The binder covers a patch of the TonB C-terminal domain-containing protein where β-strands run beside a helix, exposing backbone and a mix of hydrophobic, polar and charged side chains. It is a nanobody, numbered sequentially rather than by an antibody scheme. All structures and outcomes here are model predictions, and experiments might disagree.

Target: MKNFTIIASLFLLVGCTIGHKQTTPVQVTDTKITSEAEKYKKQYQKKIYKIWDIPKSSTGMSASVKVFLTDSGEIEQIIFLDKEEQKFKTSIEKAIWRASPFVLPSNPESRKQARKFNMKFQAK

Starting nanobody, the initial baseline: QLQLVESGGGLVQAGGSLRLSCTASGSTGSMGWFRQGPGKEREFVAVIFSSDGSTYYVDSVKGRFTISRDNAKNTLYLQMNSLKSEDTAVYYCAASGPGKSSFDYWGKGTRVTVSS

The first mutant combines S to E at position 30, in CDR1, with S to R at position 102, in CDR3, and is expected to be a far weaker binder. The serines hydrogen-bond to target Q77 and E93, respectively. The mutant cannot be placed reliably, so what replaces those bonds is unknown.

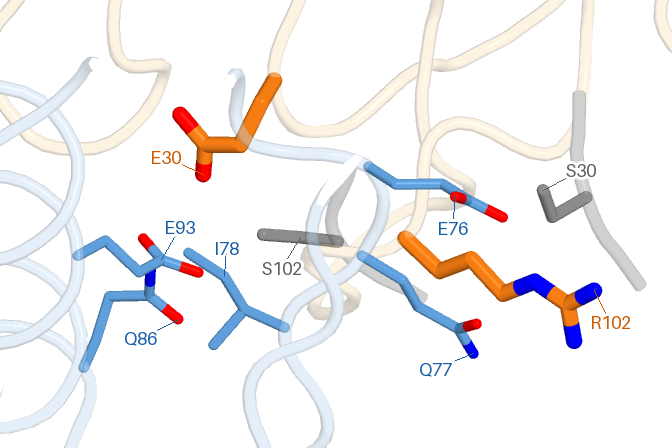
S to E at position 30 and S to R at position 102 near target Q77 and E93, with old side chains gray, new ones orange and target residues blue. In every panel, a dashed line is a polar contact in that particular model; the text counts only contacts that most of the models share.

With Y to W at position 56, just past CDR2, and D to G at position 104, in CDR3, the modelled interaction gets weaker. Binder Y56 rests against target F68 and K116, while D104 only grazes target K89. The new pose is uncertain, and neither substitution can be singled out.

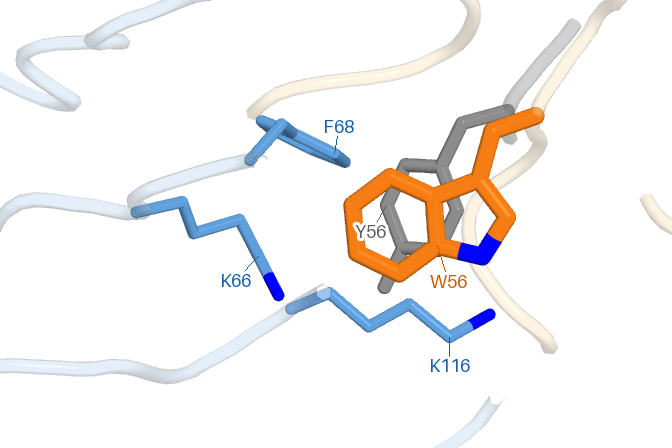
Y to W at position 56 near target K66, F68 and K116.

Pairing S to R at position 30 with F to Y at position 103, in CDR3, is predicted to impair binding severely. This replaces both a hydrogen-bonding serine and a nonpolar ring lying against target Q77 and I79. No dependable pose shows which matters more.

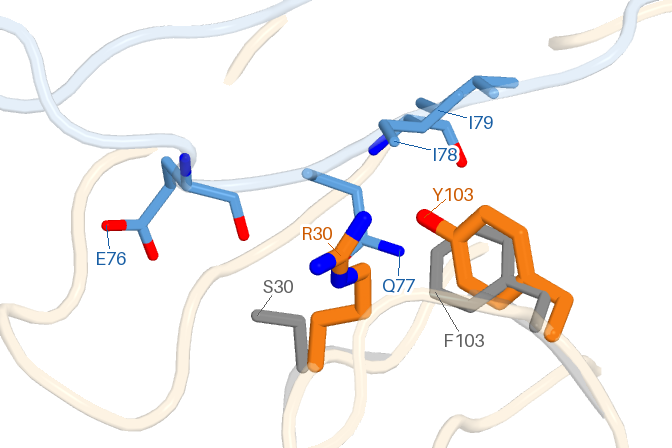
S to R at position 30 and F to Y at position 103, overlaid on the baseline pose near target Q77 and I79.

On its own, S to R at position 102 makes the modelled interaction much weaker. Arginine could in principle pair with target E93, the serine's partner, but the complex is left poorly defined. Complementary charge is apparently not enough in this baseline.

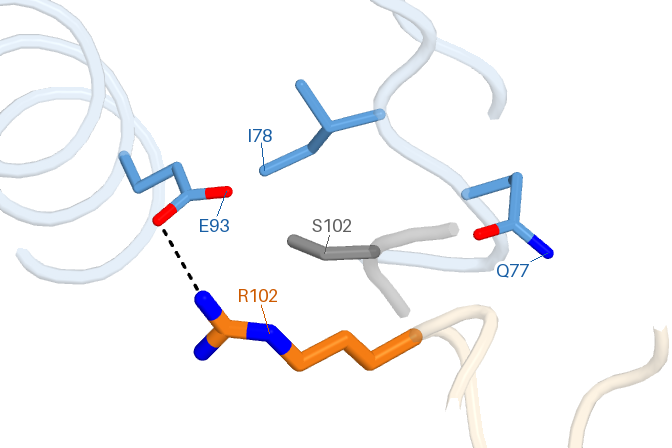
S to R at position 102 near target Q77, I78 and E93.

A mutant carrying S to R at position 30 and S to M at position 101, in CDR3, is expected to bind far more weakly. Binder S101 hydrogen-bonds to target W97 and, through its backbone, to target Q77 and I78. With the new pose unresolved, the fate of that network is unclear.

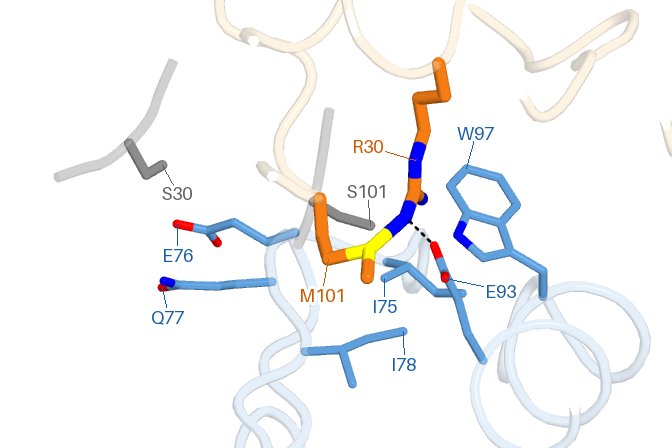
S to R at position 30 and S to M at position 101 near target Q77, I78 and W97.

Changing F to L at position 49, at the start of CDR2, is predicted to improve binding greatly. Leucine keeps the ring's contacts with target F68 and E76 but leaves Q77. Binder S30 gains a hydrogen bond to target E76, and framework residue F44 trades target I79 for F68. The smaller hydrophobe may let the surfaces settle together better. This mutant becomes the baseline.

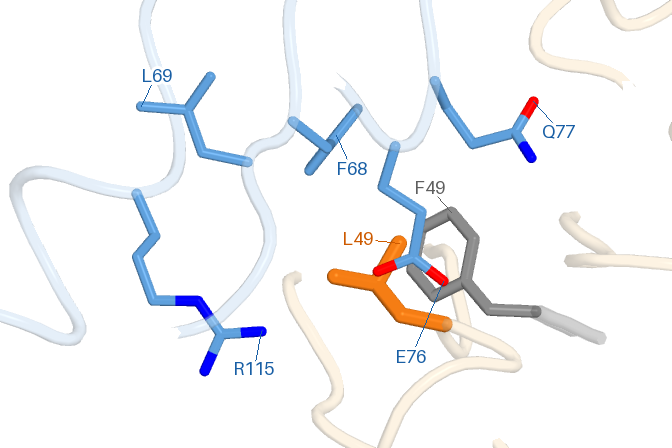
F to L at position 49 near target F68, E76 and Q77.

After S to N at position 30, the modelled interaction gets weaker. Asparagine hydrogen-bonds to target Q77 and the E76 backbone, but binder S50 loses its bonds to E76. In this setting, that loss may outweigh the local gain.

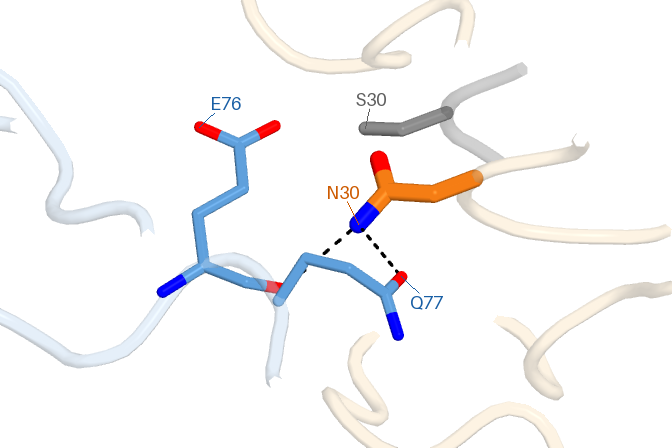
S to N at position 30 near target E76 and Q77.

Together, Y to D at position 56 and S to W at position 101 are predicted to improve binding. Aspartate gives up tyrosine's contacts with target K112 and K116, stays against F68 and forms a salt bridge with K66. Tryptophan keeps the backbone bond to target I78 and spreads across I75, Q77, I78 and W97. The pose shifts, and binder F44 pairs backbones with target L81. Charge pairing and added burial could both contribute, and both substitutions enter the baseline.

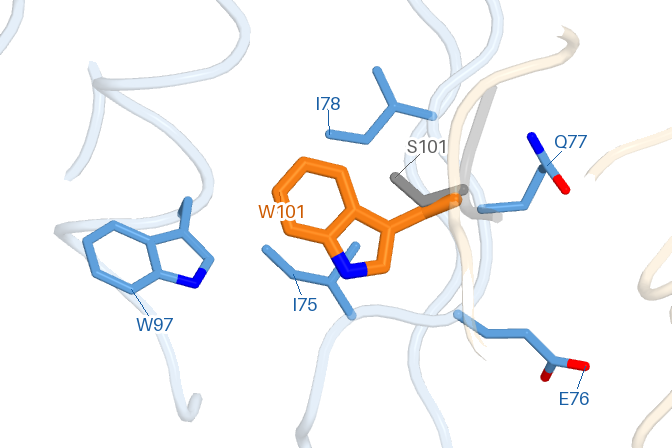
S to W at position 101 near target I75, Q77, I78 and W97.

The mutant with L to Y at position 49 and F to K at position 103 is expected to be a weaker binder. Tyrosine additionally reaches target R115, but lysine finds no lasting partner where phenylalanine covered target Q77 and I79. The pose moves, and binder F44 parts from target I79 and L81. Either extra bulk at 49 or lost packing at 103 could be responsible.

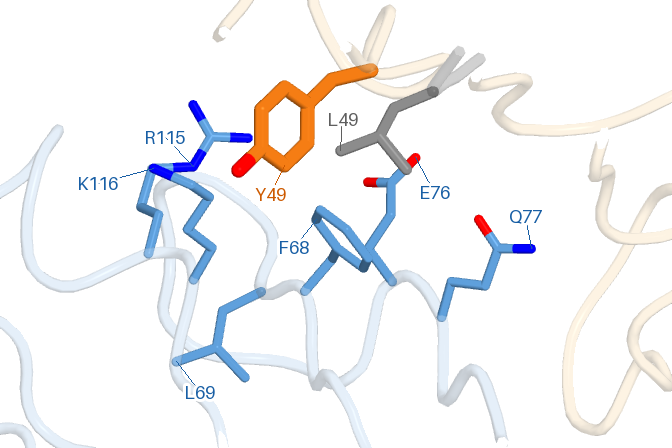
L to Y at position 49 near target F68, E76 and R115.

Combining S to N at position 30 with D to Y at position 56 weakens the modelled interaction. Asparagine bonds to the backbone of target E76, while tyrosine still touches target K66 and F68 but cannot form the salt bridge. That loss is a plausible cause, though it is not isolated, and binder F44 also loses its bond to target L81.

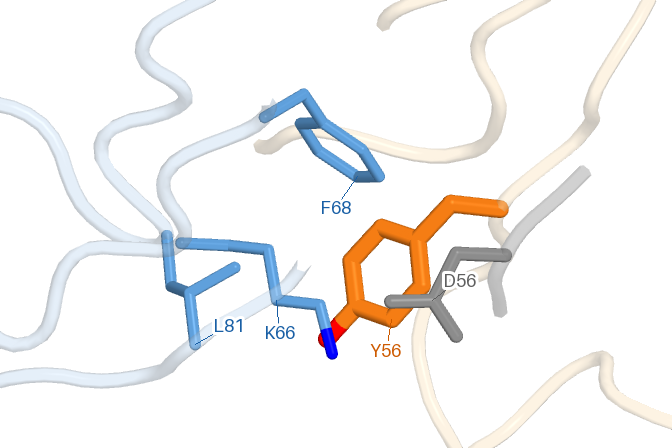
D to Y at position 56 near target K66, F68 and L81.

Substituting S to N at position 102 leaves predicted binding about the same. Both side chains merely brush target Q77 and E93. Binder W101 loses its backbone bonds to target Q77 and I78 at no evident cost, and the baseline keeps serine.

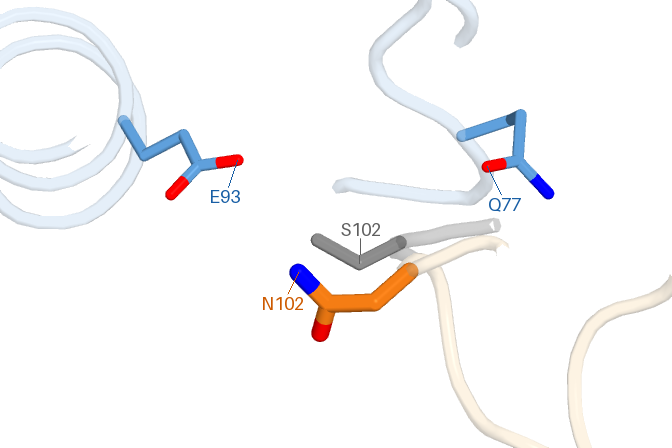
S to N at position 102 near target Q77 and E93.

With F to S at position 103, the modelled interaction gets far weaker. The ring's contacts with target Q77 and I79 disappear. Target K89 gains a hydrogen bond from the serine's backbone and a salt bridge with binder D104, but these polar links seem a poor exchange for hydrophobic burial.

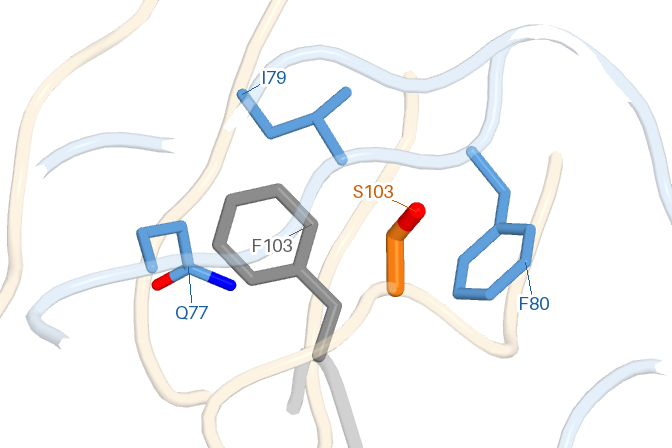
F to S at position 103 near target Q77, I79 and F80.

Introducing L to I at position 49 and W to R at position 101 is predicted to impair binding. Isoleucine touches target F68 and E76 just as leucine does. Arginine preserves the backbone bonds and adds a bond to the backbone of target I75, but no longer lies against I78. A flexible, charged chain may suit this largely nonpolar spot less well, although isoleucine's branching could also matter.

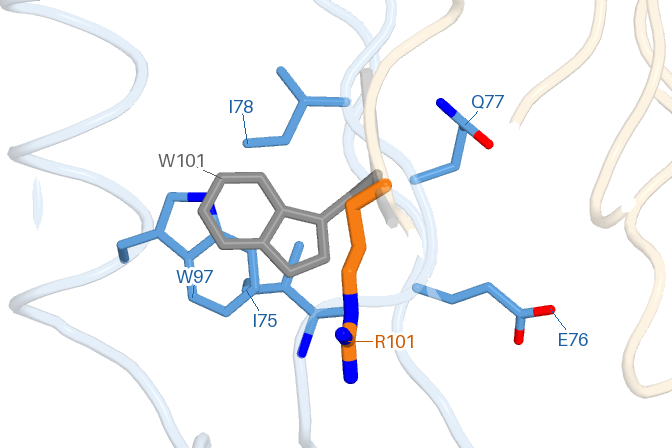
W to R at position 101 near target I75, I78 and W97.

Predicted binding is essentially unchanged by the next substitution's larger ring, F to W at position 103. Tryptophan covers the same target residues, Q77 and I79, suggesting that the site tolerates extra aromatic bulk without rewarding it. Phenylalanine stays.

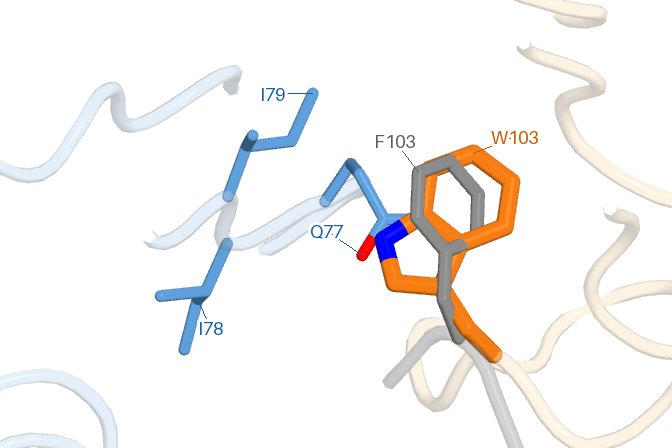
F to W at position 103 near target Q77, I78 and I79.

A mutant joining S to N at position 30 and S to R at position 102 is expected to be a stronger binder. In the baseline, both serines hardly reach the target. Asparagine now bonds to the backbone of target E76, and arginine forms a salt bridge with target E93. Each was unfavorable alone in an earlier baseline, so the intervening changes, or the pairing itself, may make these contacts useful. Both are carried forward.

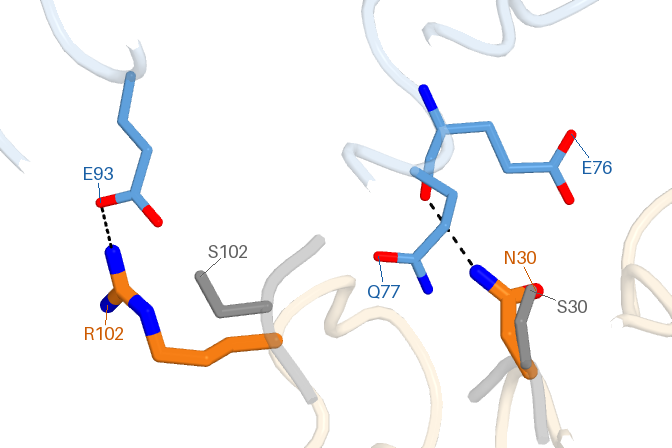
S to N at position 30 and S to R at position 102 near target E76, Q77 and E93.

When V to L at position 47, in the framework, accompanies W to Y at position 101, the modelled interaction gets weaker. Leucine retains valine's contacts with target F68 and I79, and tyrosine keeps tryptophan's partners while adding hydrogen bonds to target I78 and W97. These contacts do not explain the decline, though binder F44's lost backbone bond to target L81 may contribute.

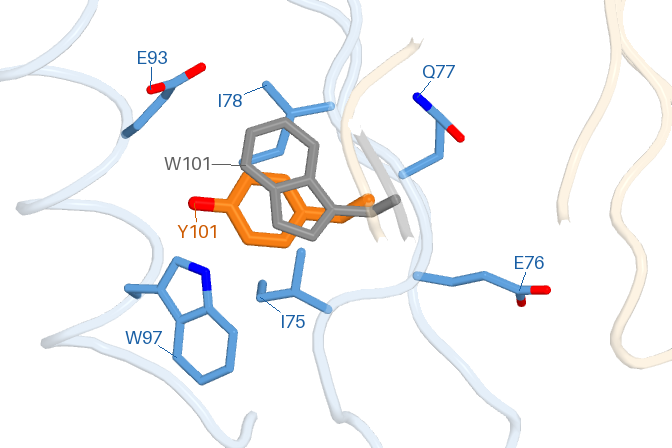
W to Y at position 101 near target Q77, I78, E93 and W97.

The best design overall carries N30, L49, D56, W101 and R102. Its interface is modelled with confidence, and it is expected to be a far stronger binder than the starting nanobody.

Final sequence: QLQLVESGGGLVQAGGSLRLSCTASGSTGNMGWFRQGPGKEREFVAVILSSDGSTDYVDSVKGRFTISRDNAKNTLYLQMNSLKSEDTAVYYCAASGPGKWRFDYWGKGTRVTVSS

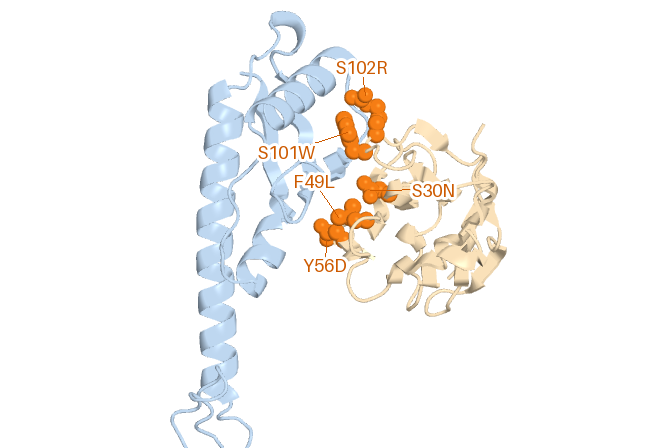
The whole final complex, with the target pale blue, the binder pale orange and side chains that differ from the start as orange spheres.

The predictions favor a binder that covers target F68 and I79 with hydrophobic side chains, here F44, V47, L49 and F103. Leucine is preferred to phenylalanine at 49, while 103 does well with phenylalanine or tryptophan. Tryptophan at 101, against target I78 and W97, belongs to the best combination, as does the backbone pairing of binder F44 with target L81.

Around that core, they favor matched polar partners: aspartate at 56 for target K66, arginine at 102 for target E93 and asparagine at 30 for the backbone of target E76. Support for these, and for W101, comes only from paired substitutions. The predictions argue against a small polar residue at 103 and, less directly, against charge at 30, 101 or 103. They also caution against adding N30 or R102 singly to a less developed interface, since these help only together and with L49, D56 and W101 already in place.